The target was a bacterial 2-aminomuconate deaminase.

Target sequence: MAPDTPSASAGTPATPSSSSAAHNSSRAPEPVGLYPHARRAGNLLFLSGVGPRQRGQKHVPGVELDEDGNILQYDFESQCHAVFQNVRYILEEAGARWEDLVDVTVFLTNMQDDFPAYNRLYAEYFATNQPCRTTVEVNRLPTPIAIELKCIAVMAG

Starting nanobody, numbered sequentially like the target: QVQLQESGGGLVQAGGSLRLSCAASGRTRILSAMGWFRQAPGKEREFVAAVNWSDGSTYNADSVKGRFTISRDNAKNTVSLQMNSLKPEDTAVYYCAADPFGIFRARLIDYWGQGTQVTVSS

Here is the predicted structure of the unmutated complex.
């Protein structure tokens, strides 16, 4: 039986009884693949991985690339601020608040150099809500970025 | 997304009082806090006071502590700033701000009112 009334905002049709709604923000950067910015399942909101790219721009804030697309230099703090803003935009589209975040996984590509700045900025943004946090170093991320977040929020009602 | 409308500014003598109001409309459910910044000519915007949307706790800058009181009316999505014992140094444009993060750093806020002038004469 096909659903008669799709309720998803964009990209995926609603399913009948176990509602799962996709949310796509017009302010966060366009997805680079076939996934929504976020998906709600019951009271849980799962965000796709969020990087620091800004909507409408090819390049990441504070990054210098060589002619082959490899990173020459980057400004970690600019990327960190940009990621947090993109997470906020996605939460806003889904009707969630920053305070609704309950779990944050952080992927860094250069833990030793960037962790002090990362941890300082994180403490500023998450001082009041304090979601669960995991921080790991990875060899690479899909674009030339230094930080990416994977987030889960709990929606009221 | 969120629109903010200030009211209540004006001219007042030192020692006097003013009450500012800011009404929020639009997607206000996303907000974690609302509050006030001010900007004197030639200076950067500075924090004045804020109220947390969820638990109602308030925060004041040291320069206004004991003189200014921020309050929230949840039924109208309105915050007010009661300013008592005003000094010429309080002269500034006062901006309502709404902050989805709730940390109230001016560089991180993108929901602002148009500003209302407060002038304190000596």
């Amino acid at each position: 039986m096909a659903p008669d009334t799709p309720s998803a905002s964009a990209g995926t049709p609603a399913t009948p009884s176990s509602s799962s709604a996709a949310h796509n923000s017009s302010r966060a950067p366009e997805p680079v693949g076939l996934y929504p910015h976020a998906r709600r399942a019951g009271n849980l909101l799962f965000l796709s991985g969020v990087g620091p790219r800004q909507r409408g721009q090819k390049h990441v804030p504070g990054v210098e690339l060589d002619e082959d697309g490899n990173i020459l230099q980057y400004d970690f703090e600019s990327q960190c601020h940009a990621v947090f803003q993109n997470v906020r935009y996605i939460l806003e589209e889904a009707g969630a608040r920053w305070e609704d975040l309950v779990d944050v996984t952080v992927f860094l590509t250069n833990m030793q150099d960037d962790f002090p700045a990362y941890n300082r900025l994180y403490a500023e943004y998450f001082a009041t809500n304090q979601p669960c946090r995991t921080t790991v170093e990875v060899n690479r991320l899909p674009t030339p970025i230094a930080i990416e977040l994977k987030c889960i929020a709990v929606m009221a009602g | 997304q969120v629109q903010l409308q200030e009211s209540g500014g004006g001219l007042v003598q030192a020692g006097g009082s003013l009450r500012l109001s800011c009404a929020a409309s639009g997607r206000t459910r996303i907000l974690s806090a609302m509050g006030w910044f001010r900007q004197a000519p030639g200076k950067e915007r500075e924090f004045v006071a804020a109220v947390n949307w969820s638990d109602g706790s308030t925060y004041n800058a040291d320069s206004v502590k004991g003189r200014f009181t921020i309050s929230r009316d949840n039924a109208k999505n309105t915050v007010s700033l009661q300013m008592n014992s005003l000094k010429p140094e309080d002269t500034a444009v006062y901006y309502c701000a709404a902050d989805p993060f709730g940390i109230f750093r001016a560089r991180l806020i993108d929901y602002w009112g148009q500003g209302t002038q407060v002038t304190v004469s000596s």

All structures and effects on binding here are a computer model's best guesses, not measurements.

The first trial was I30Y/P100E/F101W/I103K. Nanobody I30, in CDR1, lay against target E92, while in CDR3, P100 touched target R88, F101 nestled among F84, Q85, R88, W98 and Y125, and I103 met E124 and Y125. The variant was predicted to bind far worse, and the starting design remained the template, the best design so far. No reliable binding mode emerged. Added bulk and charge may have spoiled a largely nonpolar fit, though no single substitution could be blamed.

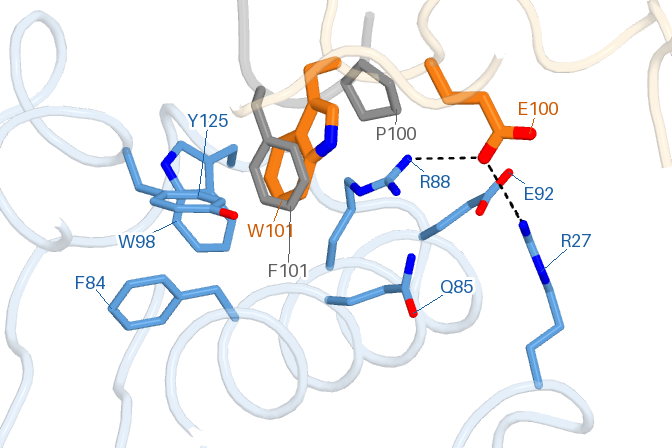
F101W and P100E near target F84, R88, W98 and Y125, with old side chains gray, new ones orange and target residues blue. Here and below, any dashes link polar atoms that lie close in one sampled model; a bond that most other predictions lack is treated as absent in the text.

The next trial, I30L/N52S/S54D/L108K, spanned all three CDRs. I30 touched target E92 and L108 touched Y125, while N52 and S54 grazed target E99, with S54 also near R97. Predicted binding was sharply reduced. The complex was too uncertain to interpret, although an aspartate near target E99 could have been repelled.

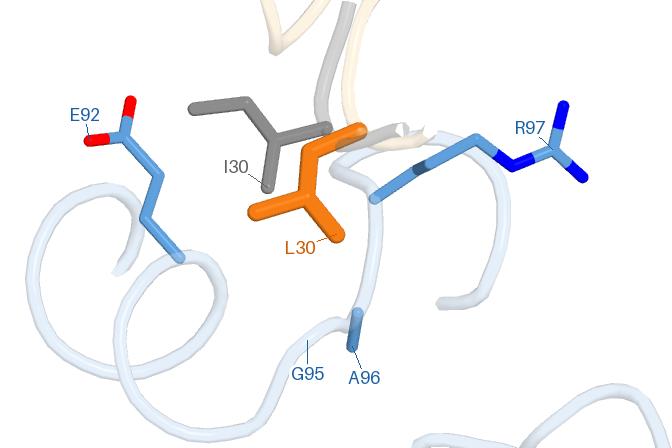
I30L overlaid on the template's pose, beside target E92, G95, A96 and R97.

R107E reversed the charge of a CDR3 residue that had no lasting contact with the target. It was predicted to be advantageous and entered the template. The glutamate made no consistent contact either, so the contacts did not explain the gain. An effect on loop shape or overall charge was possible.

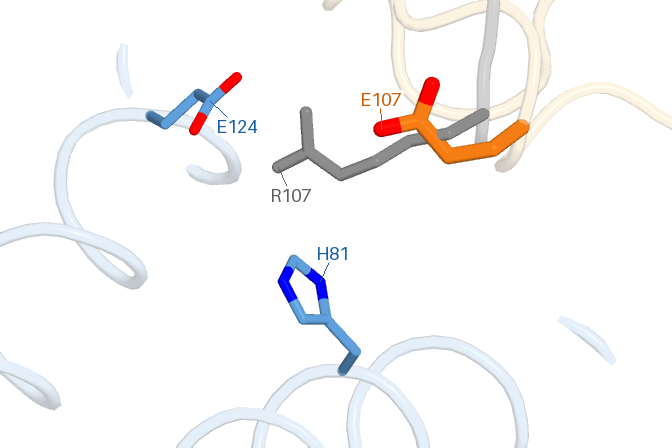
R107E with target H81 and E124.

In I30W/L31P/L108D, the outgoing I30 rested on target E92 and G95, L31 brushed R97, and L108 leaned on Y125. The combination was expected to reduce affinity greatly. D108 formed hydrogen bonds with target Q85 and Y125, but W30 only skimmed R97 and P31 had no regular partner. Nanobody R27 also lost its hydrogen bond to the target E92 backbone, and both the I103 packing and the R105 salt bridge with target E124 disappeared. The new polar contacts apparently could not offset these losses.

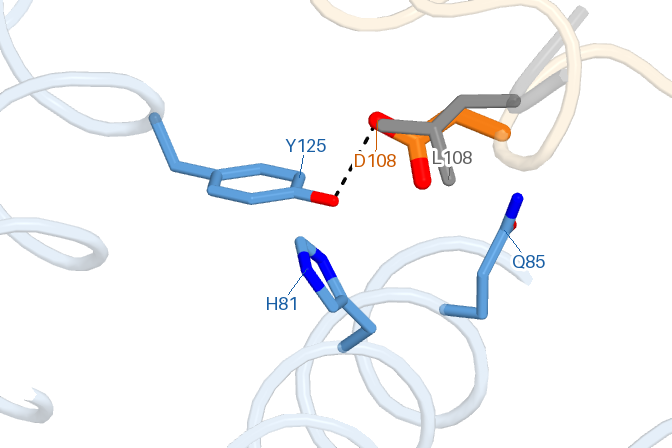
L108D with target H81, Q85 and Y125.

Next came I30S/S32T/S57R/F101I. I30 sat against target E92 and G95, S32 hydrogen-bonded to E99, S57 made no stable contact, and F101 occupied the patch formed by target F84, Q85, R88, W98 and Y125. This variant was predicted to bind better and became the template.

S30 kept the contact with target E92 and added a hydrogen bond to the A96 backbone, while I101 retained R88, W98 and Y125. T32 gave up the E99 bond, and R57 found no partner. Nanobody R27 traded its bond to the target E92 backbone for a salt bridge with E93, P100 reached E92, and L108 shifted from Y125 to H81. Smaller side chains at 30 and 101 may have let the loops settle more comfortably, but the credit belonged to the set.

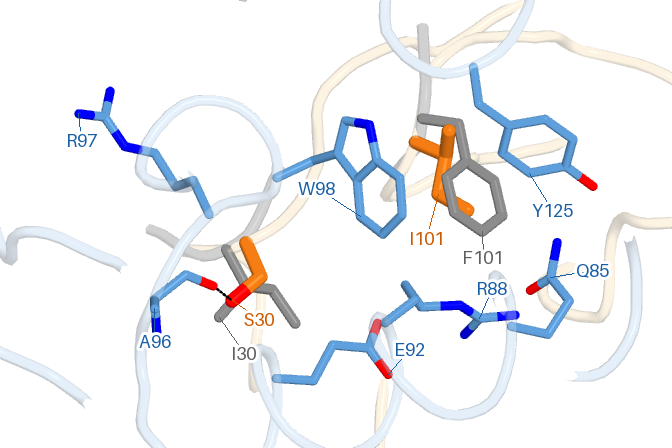
F101I and I30S with target R88, E92, A96, W98 and Y125.

I103W enlarged the CDR3 side chain lying against target E124 and Y125. On its own, it was predicted to be severely damaging, and the nanobody could no longer be placed with confidence. Tryptophan is hydrophobic too, so the site probably depended on the compact shape of isoleucine as well as its nonpolar character.

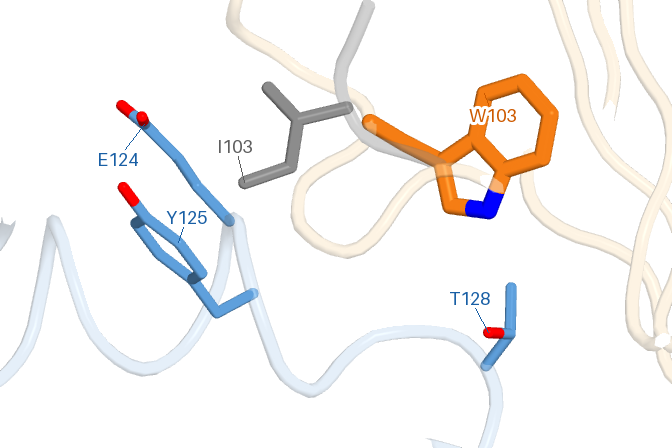
I103W with target E124, Y125 and T128.

The following trial was R29F/R105K/L108H/D110P. R29 lightly touched target R97, R105 formed a salt bridge with E124, L108 contacted H81, and D110 paired with target R27 and R88. The model predicted a strongly destabilized complex and offered no dependable geometry. D110P was a plausible contributor, since proline cannot form salt bridges and restricts the backbone, but it was not tested alone.

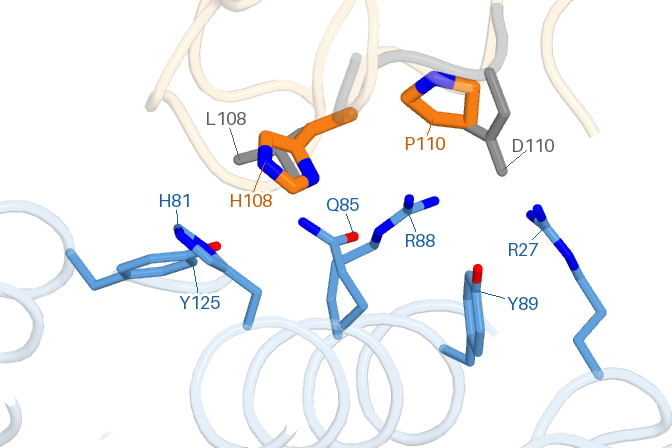
L108H and D110P overlaid on the template's pose, near target R27, H81, R88 and Y125.

R29K/S30L/I101L altered the residue grazing target R97, the serine bonded to the A96 backbone, and the isoleucine against R88, W98 and Y125. Predicted binding was greatly reduced. K29 and L101 kept their predecessors' partners, and L30 lay on target E92, G95 and A96 without the hydrogen bond. Nanobody R27 slipped from its E93 salt bridge back to the target E92 backbone, and P100 lost E92. This undid much of the arrangement that had arrived with S30, suggesting that a small polar residue suited this target loop better than a larger nonpolar one.

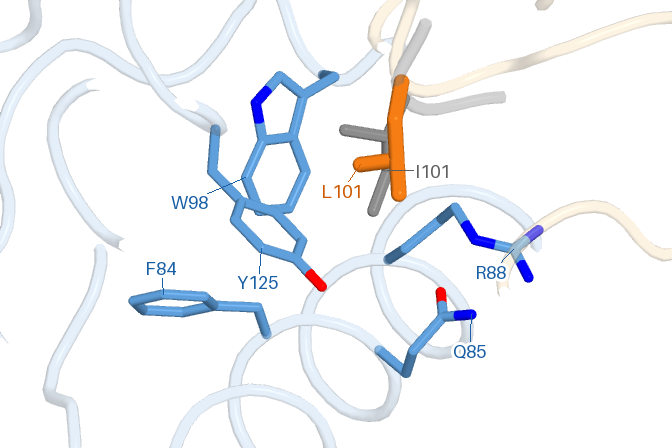
I101L with target F84, Q85, R88, W98 and Y125.

N52R/W53L/F104M replaced two CDR2 residues and one in CDR3, none in steady contact with the target. The trio was expected to enhance affinity and was carried into the template. R52 now reached target T128, while L53 and M104 stayed off the interface. Nanobody T32 also came to rest on target E99, and S54 hydrogen-bonded to it. The benefit may have come from drawing CDR2 into the interface, though the individual contributions were unresolved.

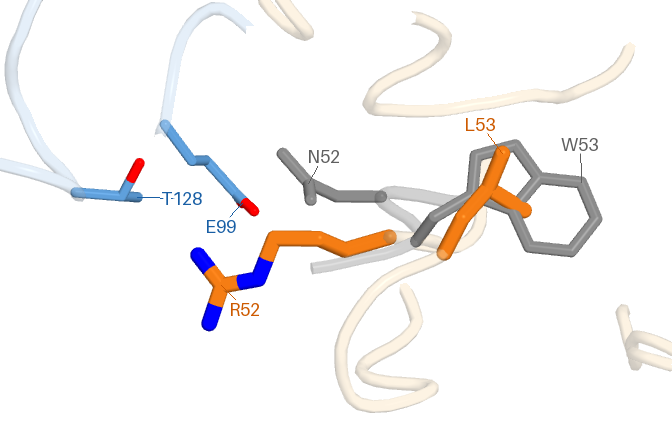
N52R and W53L with target E99 and T128.

I101F restored the original phenylalanine where isoleucine touched target R88, W98 and Y125. The reversion was predicted to bind worse. The ring regained target F84 and Q85, and nanobody R27 and Y111 added hydrogen bonds to the target E93 backbone and R88, respectively. However, S30 lost its bond to target A96, and P100 and Y111 no longer packed against E92. The larger side chain seemed to gain local contacts at its neighbors' expense. This single substitution supported isoleucine at 101, at least in this template.

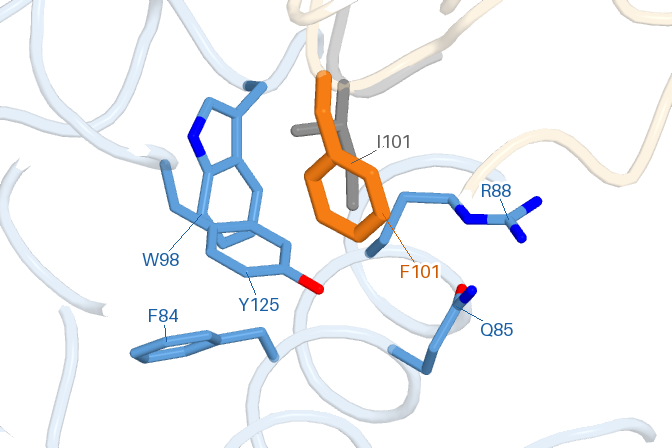
I101F with target F84, Q85, R88, W98 and Y125.

Y111H changed a CDR3 tyrosine that hydrogen-bonded to target R27 and E92 and also lay against E92. It was predicted to be damaging. Histidine made only glancing contact with target R88 and E92, probably because it was too short to reach the partners of the tyrosine hydroxyl.

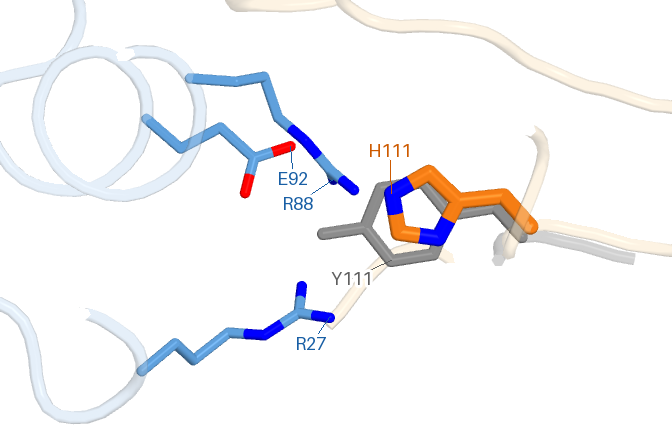
Y111H with target R27, R88 and E92.

In R27L/S30G/R52I/R105K, nanobody R27 had formed a salt bridge with target E93, S30 had touched E92 and bonded to A96, R52 had met T128, and R105 had paired with E124. A large reduction in affinity was expected. K105 preserved its salt bridge, but L27 and G30 scarcely reached the target, I52 lost T128, and nanobody T32 left E99. The likely cause was the combined loss of contacts in CDR1 and CDR2.

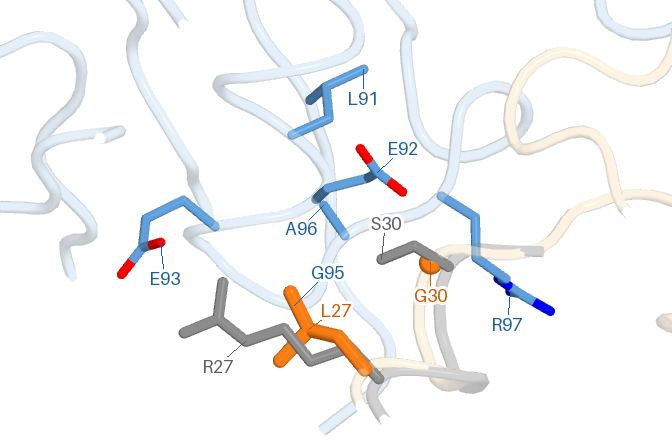
S30G and R27L with target E92, E93, G95, A96 and R97.

P100R replaced the CDR3 proline that sat against target R88 and E92. It was predicted to destabilize the complex severely, and no trustworthy pose remained. Arginine might in principle have paired with E92, but it also brought bulk and positive charge beside R88 and removed a ring that may have held the loop in shape.

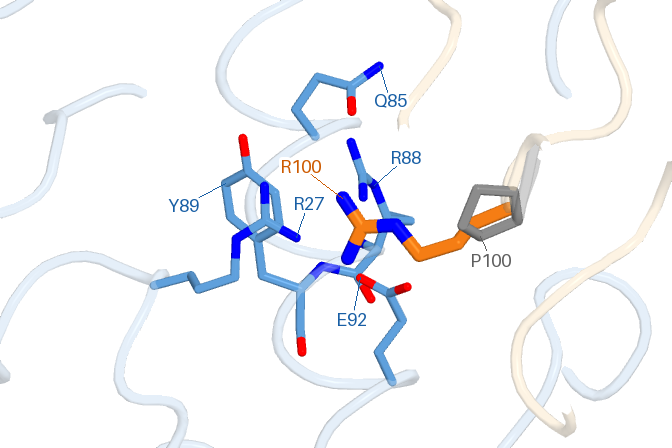
P100R overlaid on the template's pose, near target R27, Q85, R88, Y89 and E92.

R29E/S30Q/P100N/D110Y came next. R29 by now hydrogen-bonded to the target G95 backbone and S30 to that of A96, while P100 touched R88 and E92 and D110 paired with target R27 and R88. The variant was predicted to bind much worse. Its placement was unreliable, so the cause could only be guessed: glutamate cannot donate arginine's hydrogen bonds, and tyrosine lacks the charge that suited the two target arginines.

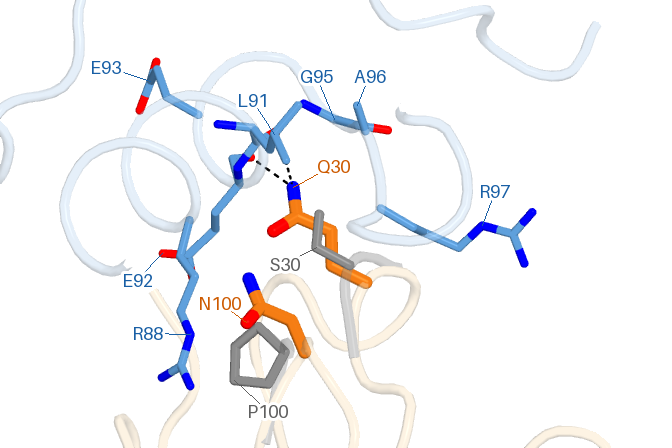
S30Q and P100N with target R88, E92, G95 and A96.

R27N/I101G/I103L changed the nanobody arginine paired with target E93, along with the isoleucines that between them covered target R88, W98, E124 and Y125. Predicted binding was steeply reduced, with no credible complex to inspect. Glycine probably left the hydrophobic patch unfilled, and asparagine could not keep the salt bridge. Whether leucine alone would have been tolerated at 103 remained unknown.

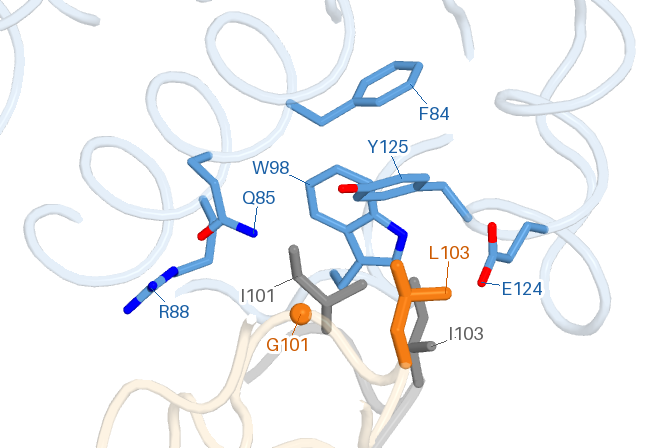
I101G and I103L overlaid on the template's pose, near target R88, W98, E124 and Y125.

I103R put a positive charge in place of the isoleucine touching target E124 and Y125. This was predicted to be highly damaging, and the model settled on no clear binding mode. As with tryptophan, a larger side chain seemed unable to replace the fit of isoleucine, even with an opposite charge nearby.

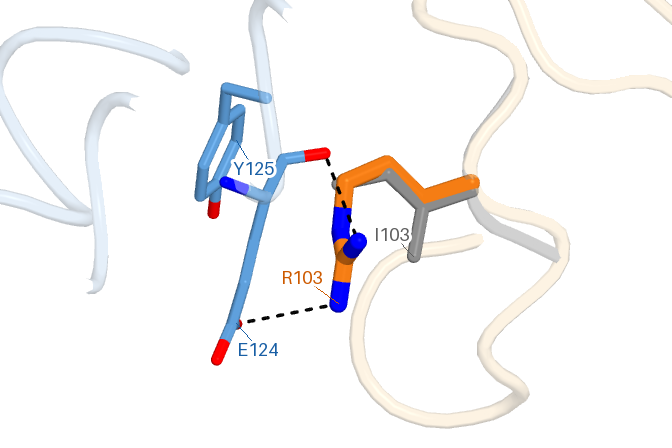
I103R with target E124 and Y125.

I101Q/L108R/Y111R involved three CDR3 residues. I101 rested on target R88, W98 and Y125, L108 brushed H81, Q85 and Y125, and Y111 bonded to target R27 and E92. The set was expected to reduce affinity drastically and yielded no convincing pose. A polar side chain on the aromatic patch, or extra positive charge near the target's arginines, could have been responsible.

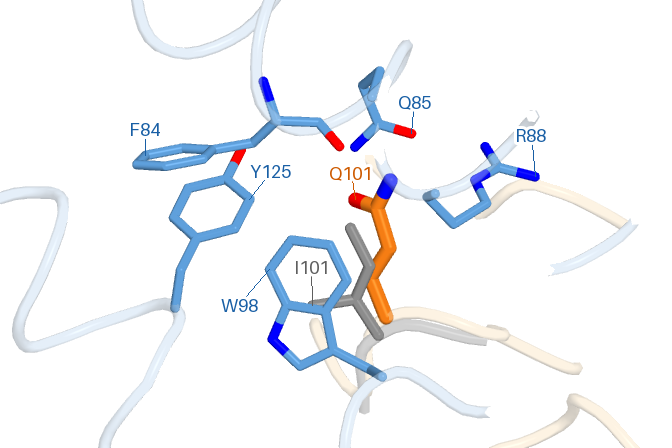
I101Q overlaid on the template's pose, near target F84, Q85, R88, W98 and Y125.

The best design overall was the template carrying R107E, I30S/S32T/S57R/F101I and N52R/W53L/F104M. It was predicted to bind far better than the starting nanobody, although its modelled interface was only moderately certain.

Final sequence: QVQLQESGGGLVQAGGSLRLSCAASGRTRSLTAMGWFRQAPGKEREFVAAVRLSDGRTYNADSVKGRFTISRDNAKNTVSLQMNSLKPEDTAVYYCAADPIGIMRAELIDYWGQGTQVTVSS

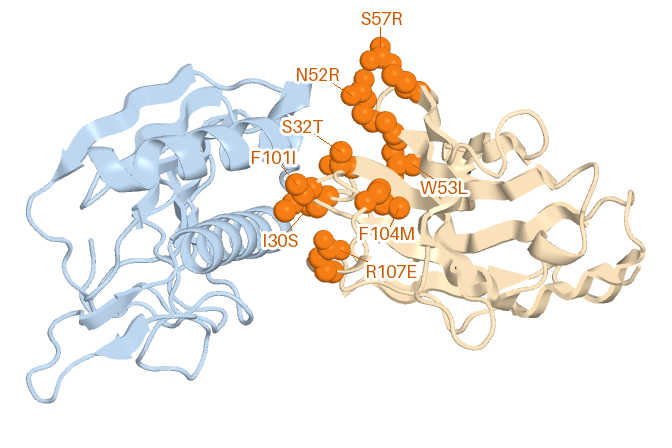
The final complex, with the target pale blue, the nanobody pale orange and side chains that differ from the start as orange spheres.

Against this target, the predictions favored a compact, nonpolar CDR3 core on a mostly helical surface: P100 against target R88 and E92, I101 against R88, W98 and Y125, and I103 against E124 and Y125. Around it, they favored complementary polar groups, with Y111 reaching target R27 and E92, D110 paired with target R27 and R88, and positive side chains at nanobody 27 and 105 facing target E93 and E124. At the edge, the best design used R29 and a small, polar S30 to bond to the backbone of target G95 and A96, with T32 and S54 at target E99 and R52 at T128.

The clearest things to avoid, each tested alone, were arginine at nanobody 100, tryptophan or arginine at 103 and, less severely, phenylalanine at 101 and histidine at 111. Larger side chains at 30 and loss of the charge at 27 or 110 were also disfavored, but only in combinations. The predicted gains came from sets that kept a nonpolar core while trimming its bulk, or that changed residues with no steady contact.